# Designing a minibinder against a bacterial sugar transporter subunit

The target is subunit IIA of a bacterial PTS sugar transporter, part of a phosphate relay coupled to sugar uptake. The site combines an exposed helix with neighbouring strands and loops, offering nonpolar patches bordered by charged side chains.

Target sequence: MSLLDVLTEEVIAVPLSSCDKNGAIRELIALVRKSGKISNEDEVYDAVMMREDKSSTGLEKGIAVPHAKTAAVNKIAAAIGISRDGIDFGSLDGKPSKLIFLILAPPAQSGPHVAMLSEIARMTQHPGLCNELVEAKSAAKVLSILNGED

The starting binder, 65 residues in three helices: SEAERREEEILDELTDMLFKMVVKGVSERQLERAFNRFRRDVEGGASEAKLYAVYEEFRSIYDSQ

Modelled complex:
Amino acid sequence: MSLLDVLTEEVIAVPLSSCDKNGAIRELIALVRKSGKISNEDEVYDAVMMREDKSSTGLEKGIAVPHAKTAAVNKIAAAIGISRDGIDFGSLDGKPSKLIFLILAPPAQSGPHVAMLSEIARMTQHPGLCNELVEAKSAAKVLSILNGED
Amino acid sequence: SEAERREEEILDELTDMLFKMVVKGVSERQLERAFNRFRRDVEGGASEAKLYAVYEEFRSIYDSQ
Repeated sequence: MSLLDVLTEEVIAVPLSSCDKNGAIRELIALVRKSGKISNEDEVYDAVMMREDKSSTGLEKGIAVPHAKTAAVNKIAAAIGISRDGIDFGSLDGKPSKLIFLILAPPAQSGPHVAMLSEIARMTQHPGLCNELVEAKSAAKVLSILNGED
Repeated sequence: SEAERREEEILDELTDMLFKMVVKGVSERQLERAFNRFRRDVEGGASEAKLYAVYEEFRSIYDSQ
């Protein structure tokens, strides 16, 4: 299962309204909630923050991947947010995160969950792709770029 | 069960190790190898032995950097 299999325009925020980590995570969870995959937003938020508190999910190249496994999610889900000014996710390179991927899975889908996280982590090897995504002006453009419209 | 808890624990460790490899600057080739091993051996359902073998490969890649 790839990232494109779970993304639609309704779970892509261009740009995020939020200016900090907690707000961005809540905003993205709310988008996923509207798609019908979340039974309890507060439970999902708590799970994501519990994971984030263990170690930051801020990667290099302006990418952050807040994520969790929780029973409050009924199907593997993703959301994308673009922050024009960047959000502090505590990345080791000290740079703000402009491309935020929220990845959620039910406990019974750990394999697909890790596979999806691996796909996003590999994006750090493609700075041209990341730059295109950050500059996207719409959710539709984000999907076009991810679909390989080179 | 205890076996199910161990399996989930190993999968959480694989996730953490993957992110650590990216942060440490593991090459694209090594990341792709690790990812392909995971997809082949784990994503479709794997024995505990395969899970542990994949974890050991991830750890070896991380430690070699």

All structures and binding outcomes here are computational estimates, and none has been measured. Each variant is compared with the parent sequence, meaning the best design so far. Substitutions are always in the binder.

## The charged edges of the interface

How are glutamate in place of Arg39 and aspartate in place of Glu43 predicted to alter the interaction? On the second helix, Arg39 has no steady partner, while Glu43 rests against target Ala115.

Result: The predicted interaction is essentially unaltered, and the parent stays. Glu39 finds no partner either, and the shorter Asp43 only grazes target Gly111 and Pro112, suggesting that the Ala115 contact contributes little here.

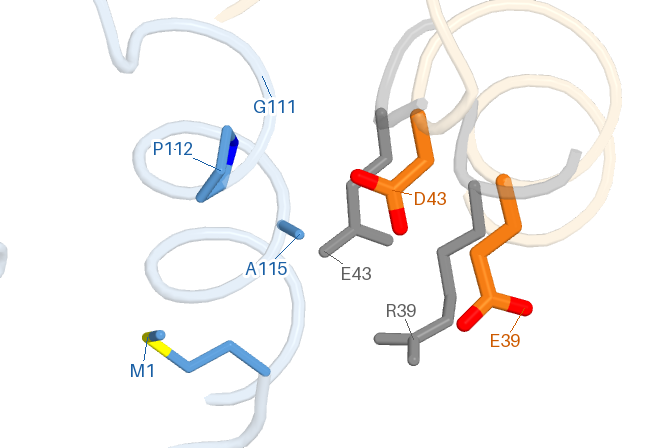
Glu39 and Asp43 with target Gly111, Pro112 and Ala115; in close-ups, old side chains are gray, new ones orange and target residues blue. Here and below, any dashes link polar atoms that lie close in one sampled model; a bond that most other predictions lack is treated as absent in the text.

Should a variant with aspartate in place of both Glu8 and Arg39 bind worse than the parent? Glu8, on the first helix, brushes target Lys69 and Pro107; Arg39 is unpartnered.

Result: No, it should bind about the same, and is not kept. Its pose is too uncertain to assign contacts.

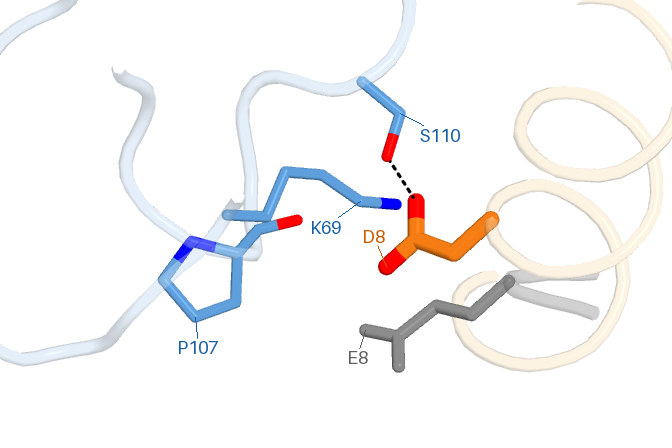
Aspartate in place of Glu8, with target Lys69, Pro107 and Ser110.

Is tyrosine in place of Asp12 an improvement or a regression? This first-helix aspartate forms a salt bridge with target Lys69.

Result: Neither; it is predicted to perform on par, so Asp12 stays. The bridge may be dispensable, though no reliable pose shows whether tyrosine compensates.

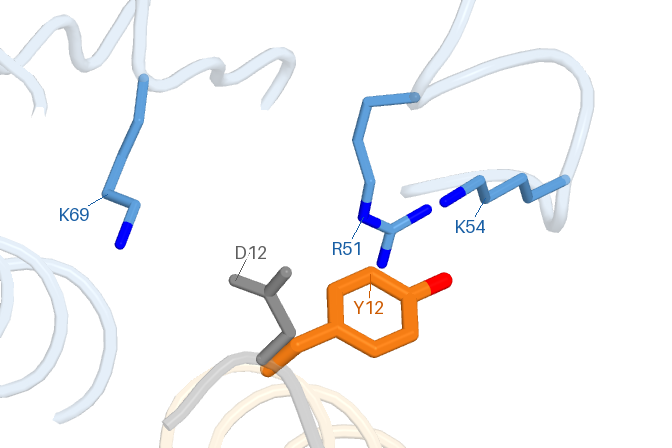
Tyrosine in place of Asp12, with target Arg51, Lys54 and Lys69.

Do aspartate in place of Glu8 and glycine in place of Val23 make a stronger binder, a weaker one, or no change? Glu8 skims target Lys69 and Pro107, while Val23, at the first helix's far end, leans on target Leu92.

Result: A stronger predicted binder, and the new parent. Asp8 hydrogen-bonds to target Ser110, and Gly23 scarcely reaches Leu92. Binder Thr15 now meets target Leu117, while binder Phe35 replaces Glu28 and Leu31 in packing against target Gln125. Smaller side chains may let the helices settle differently, but neither substitution can be credited alone.

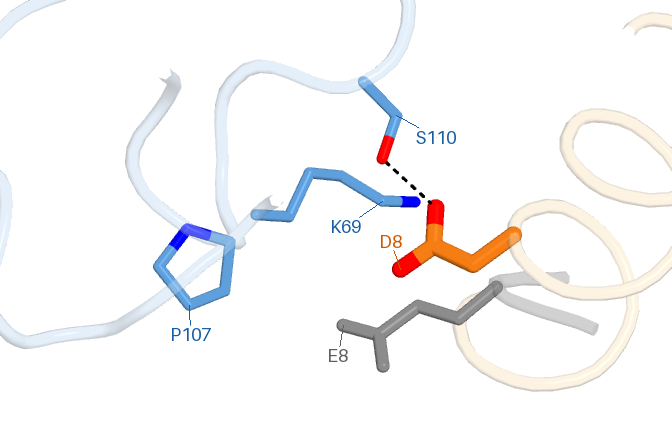
Aspartate in place of Glu8, with target Lys69, Pro107 and Ser110.

## Around the target helix

Do valine in place of Leu31 and arginine in place of Phe35 leave binding intact? On the second helix, Leu31 lightly touches target Gln125, and Phe35 lies against target Ala121, Arg122 and Gln125.

Result: No, predicted binding is severely impaired, and the variant is dropped. No dependable pose emerges. Trading an aromatic ring for a positive charge beside Arg122 is a plausible cause, though valine, a poorer helix former than leucine, may contribute.

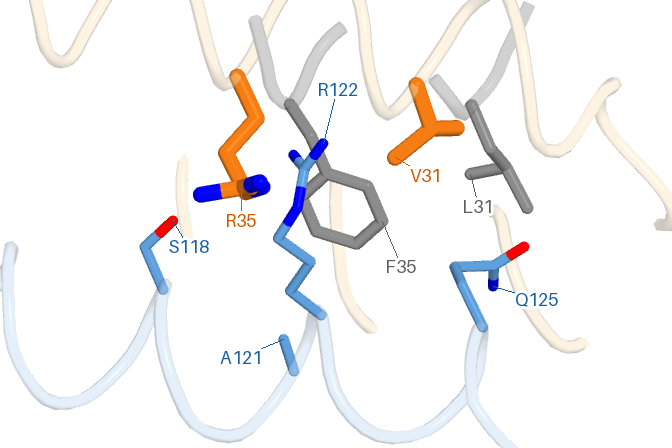
Val31 and Arg35 laid onto the parent's pose, with target Ser118, Ala121, Arg122 and Gln125.

How does aspartate in place of Asn36 alter the modelled interaction? This second-helix asparagine just reaches target Arg122.

Result: The modelled strength is about the same, so Asn36 remains. Asp36 does form a salt bridge with Arg122, but exposed ion pairs often barely repay the cost of shedding water.

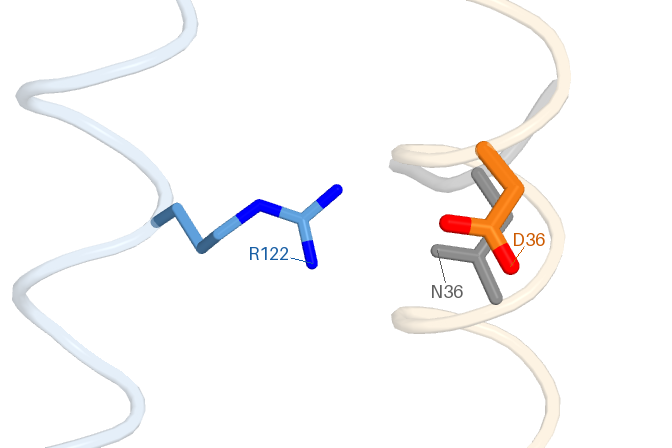
Aspartate in place of Asn36, with target Arg122.

Should glutamate in place of Asp16, with tryptophan in place of Arg39, bind worse than the parent? Asp16, on the first helix, bridges to target Arg51. Arg39 now lies against target Arg122, despite their like charges.

Result: Yes, it should bind worse, and is discarded. The pose is unresolved, so the longer acid and the bulky ring cannot be judged separately.

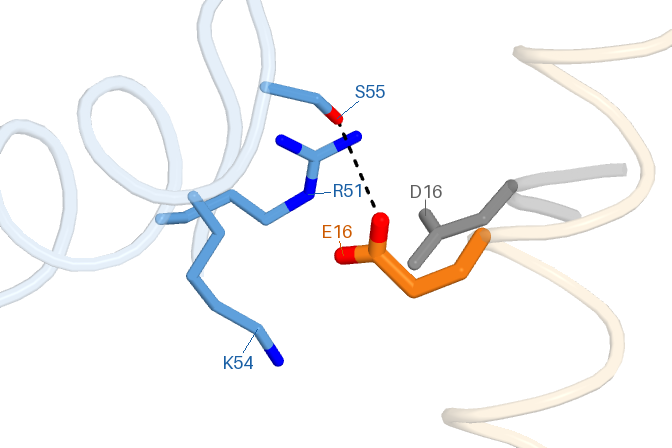
Glutamate in place of Asp16, with target Arg51, Lys54 and Ser55.

Is glutamine in place of Leu18, with tyrosine in place of Arg39, an improvement or a regression? Leu18, on the first helix, sits against target Ser118, and Arg39 against target Arg122.

Result: A large predicted regression, with no trustworthy pose; the parent stays. Burying a polar amide where leucine sat could be costly. Tyrosine may share the blame, since both variants with a ring at position 39 lose ground, whereas those with acids were neutral in the starting design.

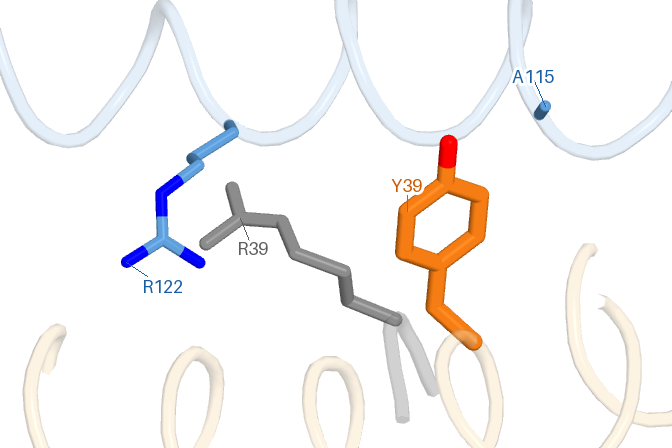
Tyrosine in place of Arg39, laid onto the parent's pose, with target Ala115 and Arg122.

## The turn between the first two helices

Where do valine in place of Gly23 and proline in place of Ser27 belong: stronger, weaker or unchanged? Gly23 grazes target Leu92, and Ser27, in the turn, makes no lasting contact.

Result: Weaker, by prediction, so neither is kept. The binder shifts, with Val23 meeting target Glu60 and Pro27 still unpartnered. Binder Asp8, Asp12 and Phe35 lose their respective contacts with target Ser110, Lys69 and Arg122. This fits a preference for glycine at position 23, although proline could also be reshaping the turn.

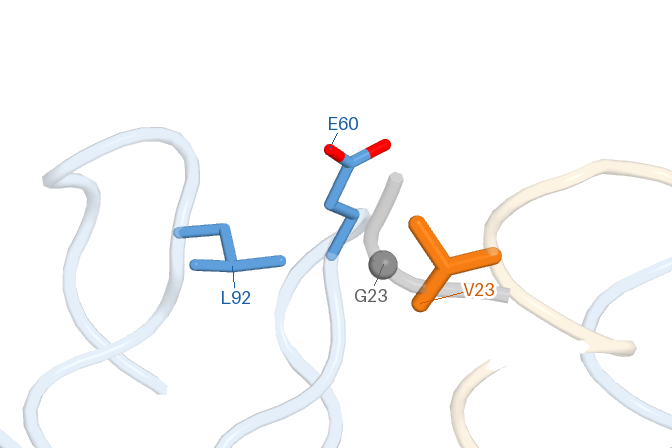
Valine in place of Gly23, with target Glu60 and Leu92.

Do arginine in place of Glu28 and isoleucine in place of Glu32 leave binding intact? Just past the turn, Glu28 has no steady partner, while Glu32 forms a salt bridge with target Arg122.

Result: No, computed binding falls sharply, and the variant is rejected. Its pose is uncertain, but losing the bridge while making this end more positive probably suits the Arg122 region poorly.

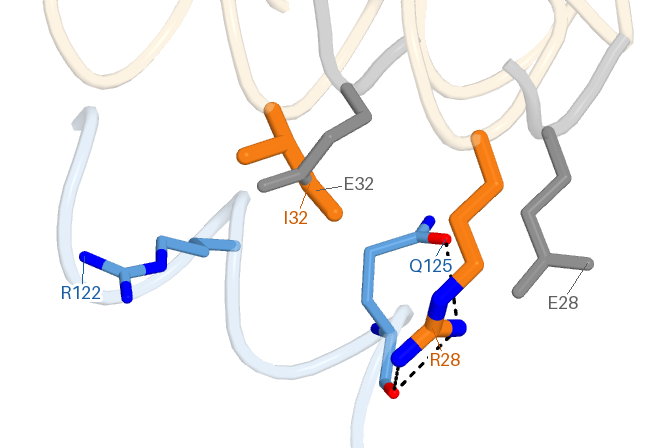
Arg28 and Ile32, with target Arg122 and Gln125.

## The first helix and its surroundings

How are tryptophan in place of Asp8 and glutamine in place of Asp16 expected to alter the interaction? Asp8 hydrogen-bonds to target Ser110, and Asp16 pairs with target Arg51.

Result: The expected interaction is diminished, and the parent stands. Trp8 lies on target Lys69 and His113, Gln16 hydrogen-bonds to target Ser55, and binder Asp12 switches from Lys69 to Arg51. The new contacts apparently fail to offset the lost ones, though either substitution could be responsible.

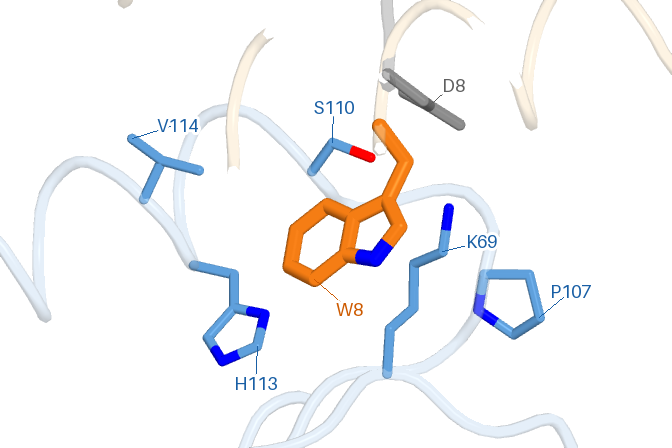
Tryptophan in place of Asp8, with target Lys69, Pro107, Ser110, His113 and Val114.

Should methionine in place of Asp16 bind worse than the parent? Here the aspartate that bridges to target Arg51 is the only residue changed.

Result: No, it should bind far better, and becomes the parent. Met16 packs against target Thr57 and Val65. Binder Asp12 leaves target Lys69 to take over the Arg51 bridge and hydrogen-bond to target His67. A flexible nonpolar chain probably suits this patch better than polar aspartate, glutamate or glutamine, while Arg51 still has an acidic partner.

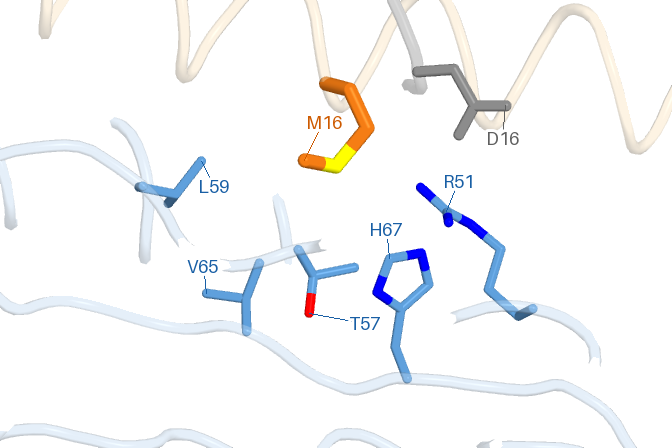
Methionine in place of Asp16, with target Arg51, Thr57, Leu59, Val65 and His67.

Is valine in place of Thr15, with proline in place of Ser47, an improvement or a regression? Thr15 rests on target Leu117; Ser47, in the loop before the third helix, has no steady target contact.

Result: A predicted improvement, and both are carried forward. Val15 packs on target Leu117 and Ser118, and binder Glu43 gains a hydrogen bond to Ser118. Valine keeps threonine's shape but swaps its hydroxyl for a methyl, which should suit a leucine neighbour. Pro47 stays off the target but might stiffen its loop, so the credit cannot be divided.

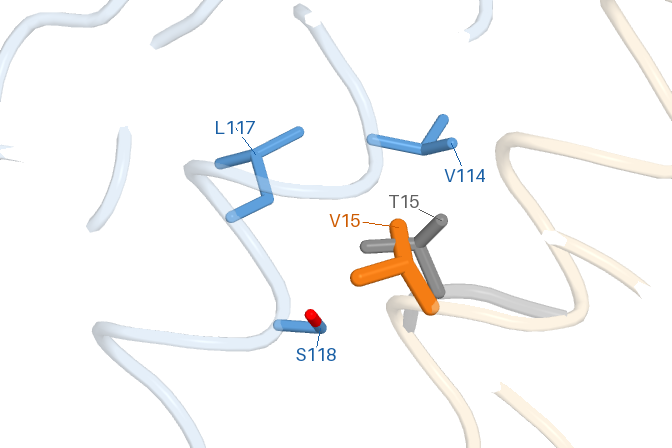
Valine in place of Thr15, with target Val114, Leu117 and Ser118.

## The rim beside the target's arginines

Do tyrosine in place of Asp12 and arginine in place of Asn36 give stronger, weaker or unchanged binding? Asp12 now engages target Arg51 and His67, while Asn36 brushes target Arg122.

Result: No appreciable predicted change, so the parent stays. Tyr12 spreads across target His67, Lys69, Ser110, His113, Val114 and Leu117, hydrogen-bonding to His113, while Arg36 has no steady partner. The added packing may simply balance the lost salt bridge.

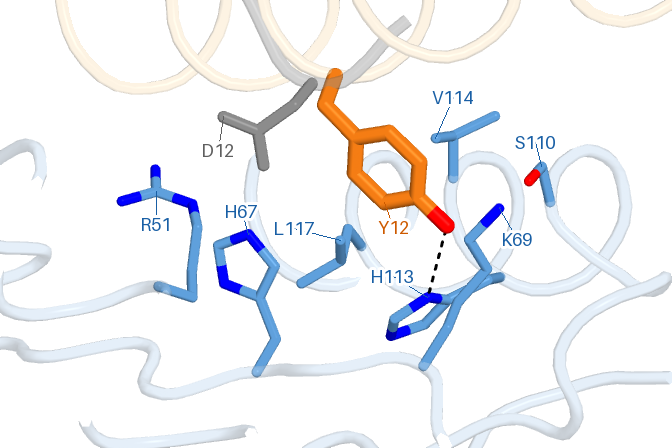
Tyrosine in place of Asp12, with target Arg51, His67, Lys69, Ser110, His113, Val114 and Leu117.

Do arginine in place of Asn36 and glutamate in place of Lys50 leave binding intact? Asn36 is at the fringe of target Arg122, and Lys50, on the third helix, has no regular target contact.

Result: Yes, predicted binding is essentially untouched, and neither is adopted. Neither new side chain engages the target steadily, which probably explains why their charges matter so little.

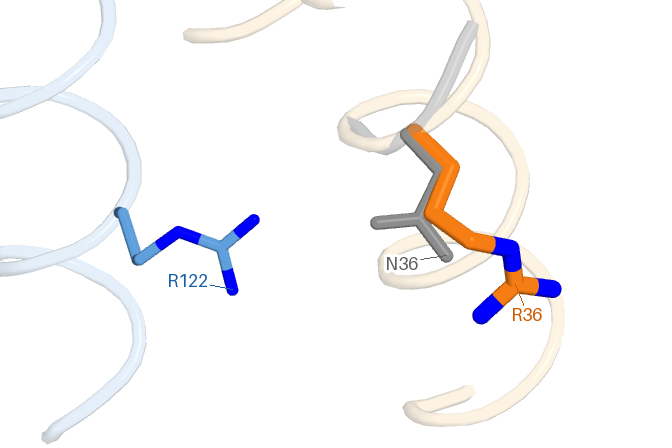
Arginine in place of Asn36, with target Arg122.

How does tyrosine in place of Asp12, on its own, alter the computed interaction? Again the aspartate starts out bonded to target Arg51 and His67.

Result: Its computed strength is virtually unaltered, and Asp12 is retained. Tyr12 makes the same broad contacts, and binder Leu11 and Val15 again reach target Val114. This supports an even trade between aromatic packing and the aspartate's polar bonds.

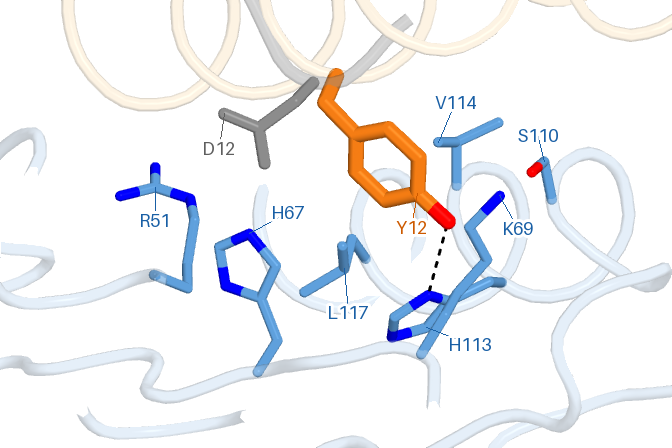
Tyrosine alone in place of Asp12, with target Arg51, His67, Lys69, Ser110, His113, Val114 and Leu117.

## What this target wants

The best design carries Asp8, Val15, Met16, Gly23 and Pro47. It has a confidently modelled interface and is predicted to bind far better than the starting design.

Its sequence: SEAERREDEILDELVMMLFKMVGKGVSERQLERAFNRFRRDVEGGAPEAKLYAVYEEFRSIYDSQ

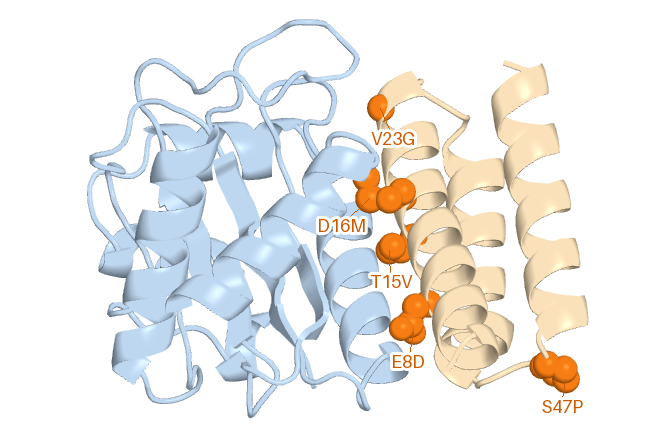
The final complex, with the target pale blue, the binder pale orange and side chains that differ from the start as orange spheres.

The predictions favor a nonpolar centre. The clearest evidence is for binder Met16 against target Thr57 and Val65. Beside it, binder Val15, Leu18, Phe19 and Val22 line the target helix, with Phe19 also reaching target Leu59 and Val65. Binder Leu31, Phe35 and Phe38 cover that helix from the other side. Phe19, Val22 and Phe38 were never varied, so their importance is inferred from contacts alone.

At the edges, the models favor acids facing the target's basic residues: Asp8 by target Lys69 and Ser110, Glu32 by target Arg122, and Asp12 by target Arg51, although tyrosine serves about as well at position 12. Glycine at 23 and proline at 47 appear helpful, but each arrived with another substitution.

Judging from paired substitutions, the predictions advise against polar residues at binder positions 18 and 35, large rings at 39, and removing the acids at 28 and 32. Extra contacts at the rim, such as a salt bridge from position 36, bring no predicted gain by themselves.